Researcher: What is the target, and where does the binder sit on it?

Modeller: The target is a DUF488 domain-containing protein, or possibly one domain of it. The binder, a nanobody, sits against a long loop and nearby helices. All the structures are computed rather than measured, as is every verdict on whether an edit helps, harms or preserves binding.

Researcher: Here is the target sequence: MSEIRIKRVYDAPAGDDGYRVLVDRLWPRGISKERAVLDDWWKDIAPSPELRKWFGHEPERFAEFAEKYRAELSTGTAAPARMRDAAAHLGAGENVTLLYGAKDPKFNQAYVLRDWMGANMTKA

And here is the starting nanobody: EVQLVESGGGVVQPGRSLRLSCAASGFTLSDGYMSWVRQAPGKGLEWIGDIADDGMADYNPSLKSLVTISRDDSTNTLYLQMNSLRAEDTAIYYCAKRVDGDPDAYDLWGKGTLVTVSS

Predicted complex (target, then binder):
């Protein structure tokens, strides 16, 4: 069954990654296009620079960061198109892998985005 | 027209501080990573550091205690603060815009500003 996954952009591509999408606003440091092997780059769905600066990668702020980021996803204009893109790939039997640069494998924006997309997919 | 123009260079005594500026026109500095790079006489390019759209900077470890990169979005200007200058800091200092997806490439360079540290 196809699913939405998350993975660090620095980890090696795998055959079952499916549609590989970068969800950082800026290109992660230290990786080339050749090494990243992206199918797409959803800059517009990433957390705002202001929210990221406020978060500062501090784990104790993550719960509030997640709440604020979900608000950005729900009130912004980028999510509908990206949800349709994801649904098309999942419907074709292809996984969708959200790639991120952050070092924390759980307390990052891709984790929040995956859960938000799962909860909101039926509304698209 | 897209431009980067550095300023603030000159002759300075060892131990002093100096702040360099890089004025950008034709694009917004927060649209990508902005870097400071220097070239000492007879040497290759040395990366000093860069700054992301959220204001977080990353630095060459050998220079980290001596430099600070900042950005003023209201004036679209990038800054390099250098402290405790030494003779080996004599170089042409450039600001540059990084190419997305190529960690070693820059697609826009300033003309550079010469800093000479001389006793």

Numbering is sequential along each chain, with no antibody scheme. How do the two meet?

Modeller: The target's loop runs from Arg25 to Ser32, and a helix presents Pro49, Arg52 and Lys53. The binder's CDR1 lies against the loop, CDR2 spans loop and helix, and CDR3 reaches the target's Trp27, Lys33 and Trp41.

Researcher: Is binding lost with glycine in place of the binder's Asp50?

Modeller: Yes, predicted binding declines sharply. Asp50, in CDR2, forms a salt bridge with the target's Arg29. Glycine has no side chain to pair with that charge, and the variant cannot be placed on the target with any confidence. The aspartate may help anchor the binder or hold CDR2 in shape, and it stays.

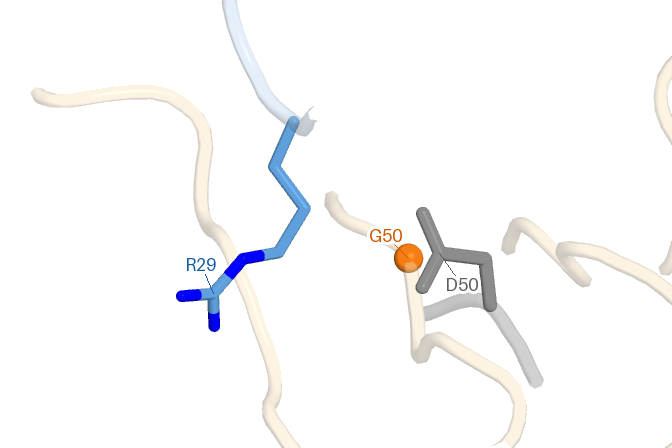
Glycine in place of the binder's Asp50, near the target's Arg29, with the old side chain in gray, the new residue in orange and the target's residues in blue. Each close-up shows one of several predicted models, with close polar atoms joined by dashes; the text follows the consensus of the predictions, so the two can differ.

Researcher: Would aspartate in place of Gly55 make the binder better?

Modeller: Probably, yes, and by a large margin. Gly55, in CDR2, has no lasting contact with the target, whereas aspartate rests against the target's Lys53 and forms a salt bridge with it. The gain likely comes from giving that lysine an opposite charge to pair with. This variant becomes the best design so far.

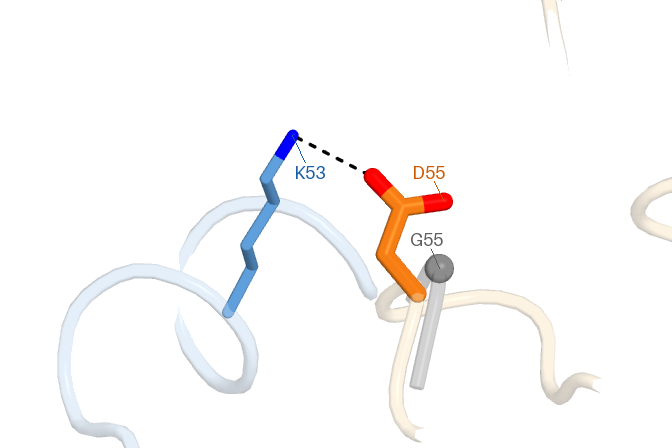
Aspartate in place of the binder's Gly55, with the target's Lys53.

Researcher: Is the variant with threonine in place of the binder's Ser30 going to bind worse?

Modeller: No, it is predicted to bind about equally. This CDR1 residue hydrogen-bonds to the target's Arg25 through its own backbone, and threonine does the same. The extra methyl group seems to add nothing, so serine stays.

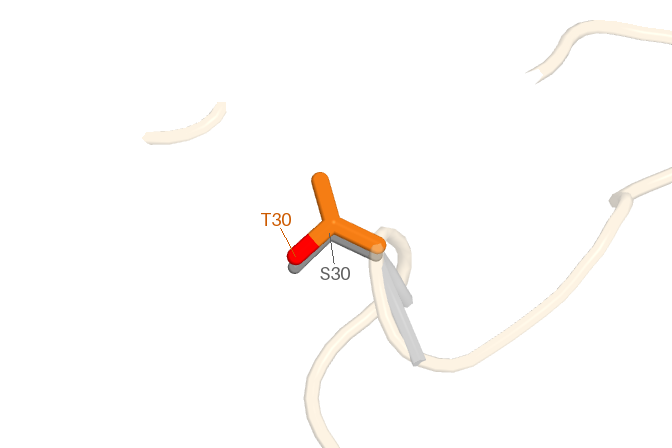
Threonine in place of the binder's Ser30, with no target residue near enough to draw.

Researcher: Tell me whether glutamate in place of that same Ser30 improves affinity.

Modeller: No, computed affinity drops steeply. The backbone bond to the target's Arg25 survives, but the new carboxylate lies close to the target's Glu50, and the binder's Pro103 loses contact with the target's Ile31. Since neutral threonine is tolerated, repulsion between the two acids is a plausible cause. The edit is discarded.

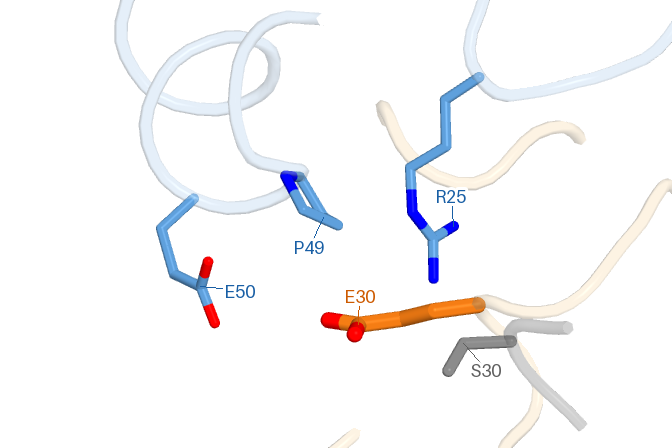
Glutamate in place of the binder's Ser30, with the target's Arg25, Pro49 and Glu50.

Researcher: Relative to the best design so far, is the variant with isoleucine in place of Asp53 a tighter or a looser binder?

Modeller: Much looser, by prediction. Asp53, in CDR2, forms salt bridges with the target's Arg25 and Arg52 while nestling against its Leu26 and Pro49. Isoleucine holds none of these contacts. The binder's Ser30 also loses its hydrogen bond, and its Pro103 leaves the target's Gly30 and Ile31. The target's Arg29 gains a bridge to the binder's Asp58, but also an unfavorable neighbor in the binder's Arg98. Aspartate appears to tie the target's loop and helix to the binder as a hydrocarbon cannot, and it stays.

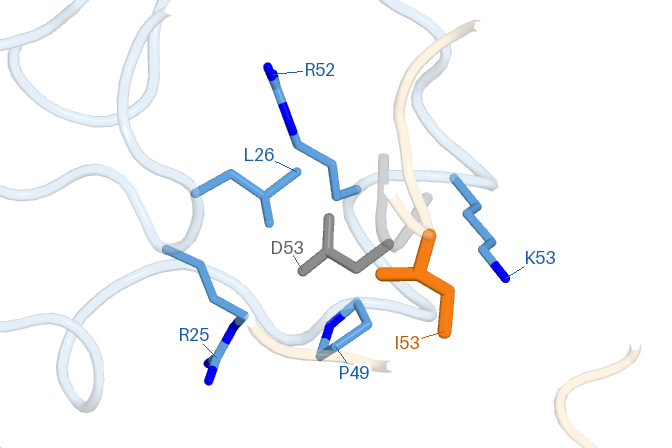
Isoleucine in place of the binder's Asp53, with the target's Arg25, Leu26, Pro49, Arg52 and Lys53.

Researcher: Does aspartate in place of the binder's Met56 strengthen or weaken the complex?

Modeller: It strengthens the modelled complex. Met56, in CDR2, holds the target's Arg29 only through a backbone hydrogen bond. Aspartate keeps that bond and adds a salt bridge to the same arginine, which probably explains the gain. The best design so far now carries both Asp55 and Asp56.

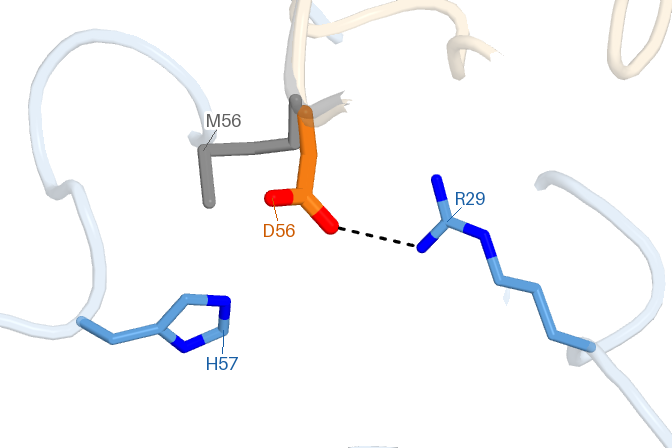
Aspartate in place of the binder's Met56, with the target's Arg29 and His57.

Researcher: Is binding lost with leucine in place of the binder's Asp100?

Modeller: Yes, it is expected to decline a great deal. Asp100, in CDR3, lies against the target's Trp27 and Trp41. Leucine might seem a natural partner for aromatic rings, yet it keeps only Trp41, and the binder's Asp31 loses a salt bridge with the target's Arg25. The larger side chain may shift how the binder sits. Aspartate stays.

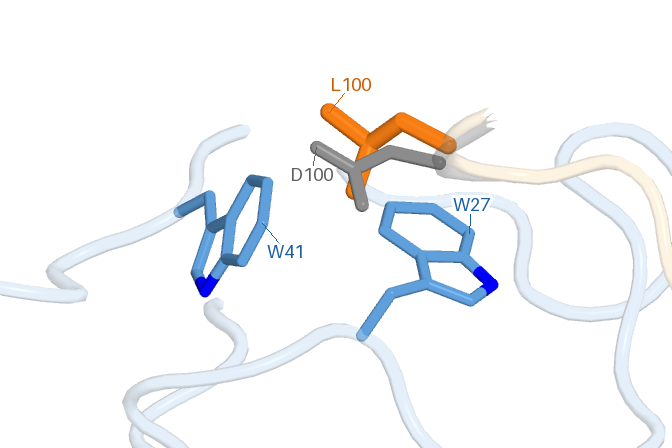
Leucine in place of the binder's Asp100, with the target's Trp27 and Trp41.

Researcher: Would serine in place of Gly101 make the binder better?

Modeller: Probably not; it looks worse. Gly101, in CDR3, makes a backbone-to-backbone hydrogen bond with the target's Lys33. Serine gives this up and leans on the target's Trp27 instead. Meanwhile the binder's Asp100 parts from that tryptophan, its Pro103 from the target's Ser32, and its Asp31 from the target's Arg25. Glycine may allow a backbone shape that serine disfavors, and it is kept.

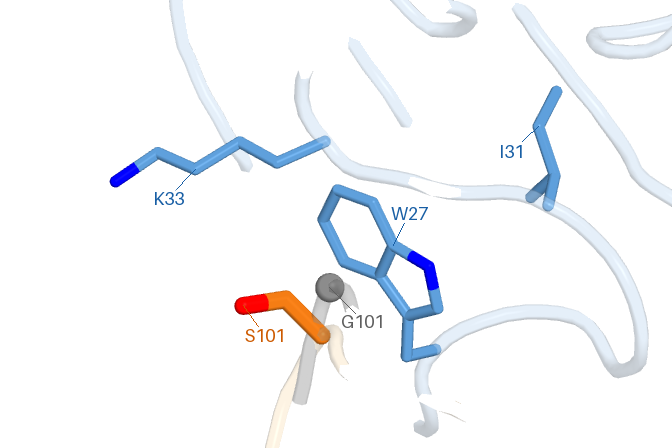
Serine in place of the binder's Gly101, with the target's Trp27, Ile31 and Lys33.

Researcher: Is the variant with glycine in place of the binder's Ala52 going to bind worse?

Modeller: Yes, worse in the predictions. Either residue at this CDR2 position only grazes the target's Leu26 and Arg29. The differences lie elsewhere: the salt bridge to that arginine passes from the binder's Asp56 to its Asp58, and the binder's Arg71 approaches the like-charged Lys53 of the target. Alanine's methyl group perhaps steadies CDR2, and alanine stays.

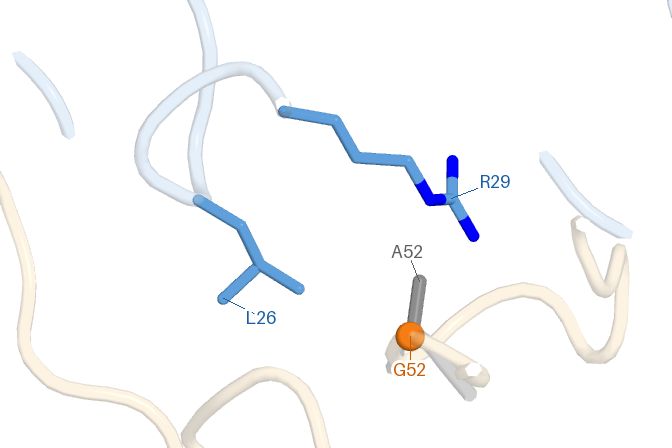
Glycine in place of the binder's Ala52, with the target's Leu26 and Arg29.

Researcher: Now that the binder carries Asp56, does glutamate in place of Ser30 improve its affinity?

Modeller: No, predicted affinity drops again, plainly though less steeply. As before, glutamate keeps serine's backbone bond to the target's Arg25 but brings a negative charge near the target's Glu50. Seeing this in both backgrounds supports repulsion as the reason. Serine remains.

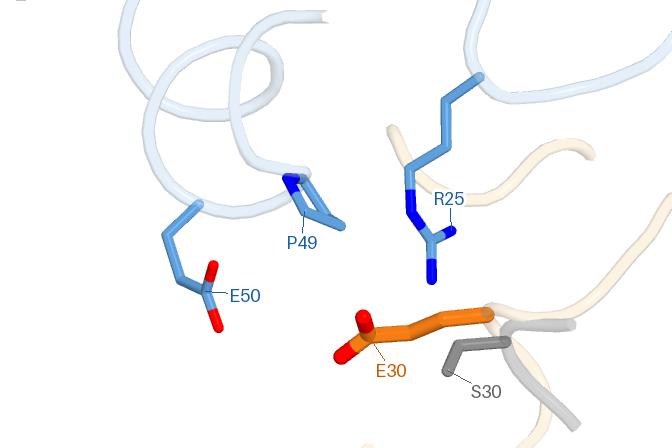
Glutamate in place of the binder's Ser30, shown beside the target's Arg25, Pro49 and Glu50.

Researcher: Compared with the best design so far, is the variant with tryptophan in place of Asp31 a tighter or a looser binder?

Modeller: Far looser, as computed. Asp31, in CDR1, forms a salt bridge with the target's Arg25, while tryptophan merely brushes that arginine and the neighboring Leu26. The big ring apparently finds too little surface to repay the lost charge pair, so the edit is dropped.

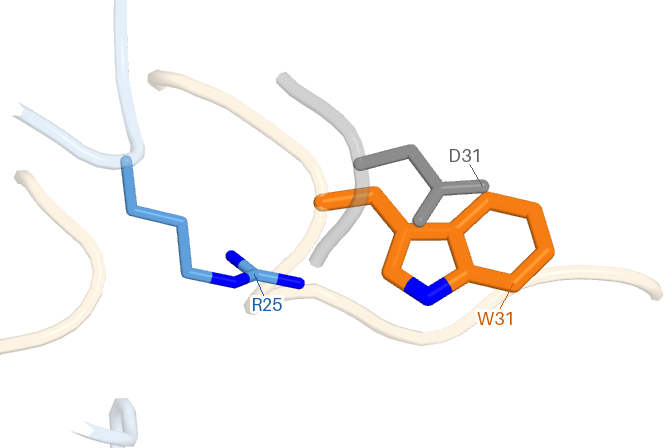
Tryptophan in place of the binder's Asp31, with the target's Arg25.

Researcher: Does glutamate in place of the binder's Ala52 strengthen or weaken the complex?

Modeller: It greatly weakens the predicted complex. Where alanine hardly meets the target, glutamate gains a salt bridge with the target's Arg52. However, the binder's Asp56 loses both its hydrogen bond and its salt bridge to the target's Arg29, which pairs with the binder's Asp58 instead. Together with the glycine variant, this suggests that alanine's size suits the shape of CDR2. It stays.

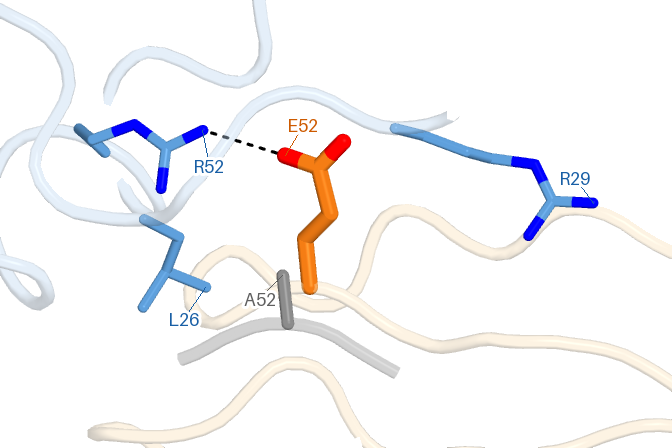
Glutamate in place of the binder's Ala52, with the target's Leu26, Arg29 and Arg52.

Researcher: Is binding lost with tryptophan in place of the binder's Asp54?

Modeller: Yes, modelled binding falls a long way. Asp54, in CDR2, sits against the target's Pro49, Arg52 and Lys53 and forms a salt bridge with the arginine. Tryptophan still touches both basic residues but loses the bridge and the proline contact, and the binder's Pro103 slips off the target's Ile31. Bulk seems a poor substitute for charge along this helix, and aspartate is retained.

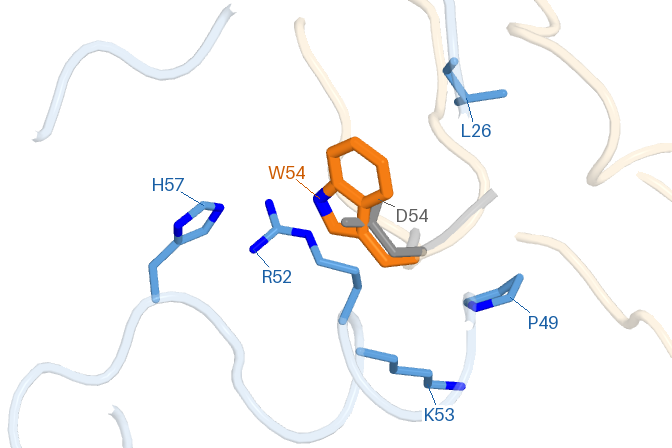
Tryptophan in place of the binder's Asp54, with the target's Leu26, Pro49, Arg52, Lys53 and His57.

Researcher: Would arginine in place of Tyr33 make the binder better?

Modeller: Probably, yes; it is predicted to be better. Tyr33, in CDR1, rests on the target's Leu26 and Arg29. Arginine instead hydrogen-bonds to the backbone of the target's Trp27, while sitting near the like charge of Arg29. That target arginine loses both links to the binder's Asp56 and pairs with its Asp58. The new hydrogen bond may help, and nearby acids may soften the repulsion, but the contacts do not fully explain the gain. Arg33 joins Asp55 and Asp56 in the best design so far.

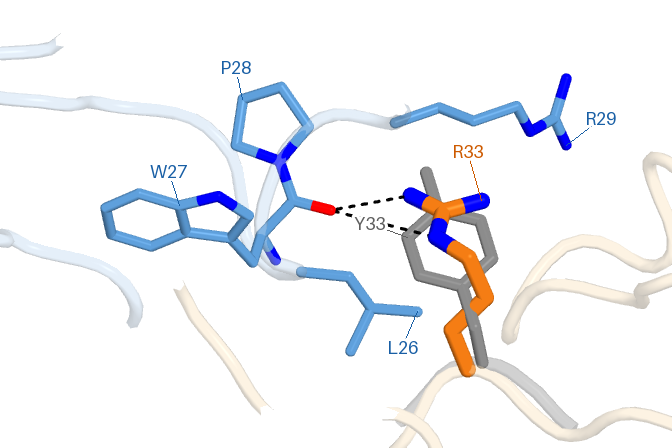
Arginine in place of the binder's Tyr33, with the target's Leu26, Trp27, Pro28 and Arg29.

Researcher: Is the variant with lysine in place of the binder's Arg98 going to bind worse?

Modeller: No, expected binding is about equal. Neither residue at this CDR3 position keeps a stable contact with the target. The target's Arg29 switches from the binder's Asp58 back to its Asp56, restoring both links there with no evident net benefit. Arginine stays.

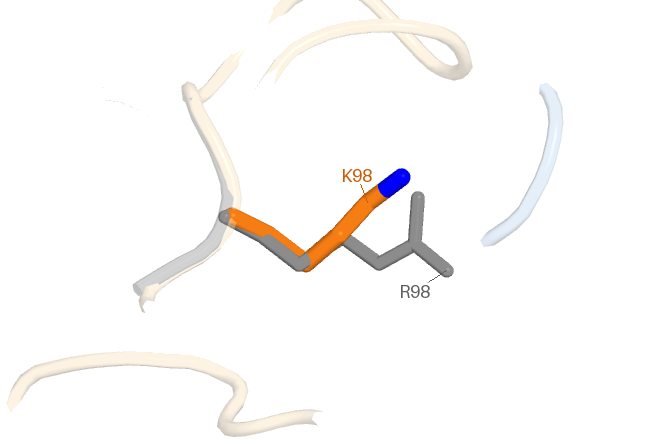
Lysine in place of the binder's Arg98, with no target residue near enough to draw.

Researcher: Which design is best overall?

Modeller: The one with arginine in place of Tyr33 and aspartate in place of both Gly55 and Met56. It is predicted to bind far better than the starting nanobody, and its interface is modelled with confidence.

Its sequence is: EVQLVESGGGVVQPGRSLRLSCAASGFTLSDGRMSWVRQAPGKGLEWIGDIADDDDADYNPSLKSLVTISRDDSTNTLYLQMNSLRAEDTAIYYCAKRVDGDPDAYDLWGKGTLVTVSS

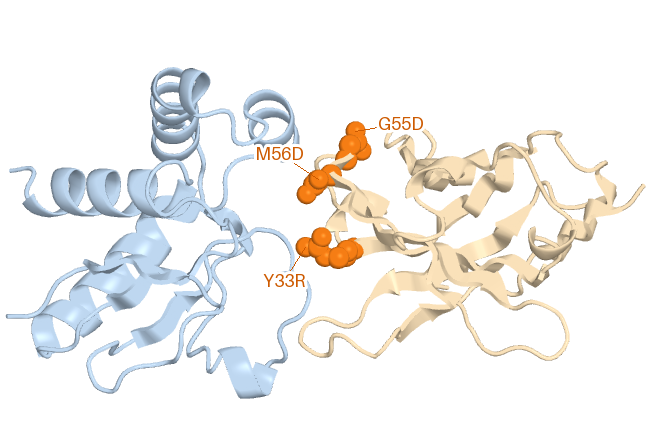
The whole final complex, with the target in pale blue, the binder in pale orange and the side chains that differ from the start as orange spheres.

Researcher: What does this target want from a binder?

Modeller: The predictions favor short acidic side chains facing its arginines and lysines. The binder's Asp53 bridges the target's Arg25 and Arg52, while its Asp31, Asp54, Asp55 and Asp58 pair with the target's Arg25, Arg52, Lys53 and Arg29, respectively. Aspartate is also favored at binder positions 50 and 56, although neither holds a salt bridge in the final model.

Elsewhere on the binder, they favor arginine over tyrosine at 33, alanine at 52, and a small neutral residue, serine or threonine, at 30. In CDR3, they favor keeping Asp100 against the target's two tryptophans and Gly101 for its backbone bond, with Pro103 lying along the target's loop.

They disfavor trading the interface aspartates for hydrophobic side chains, or reducing Asp50 to glycine. Nor is negative charge welcome everywhere: avoid glutamate at binder position 30, beside the target's Glu50, and at 52, where it seems to unsettle CDR2. An added acid is favored where it can reach a positive partner without disturbing its neighbors.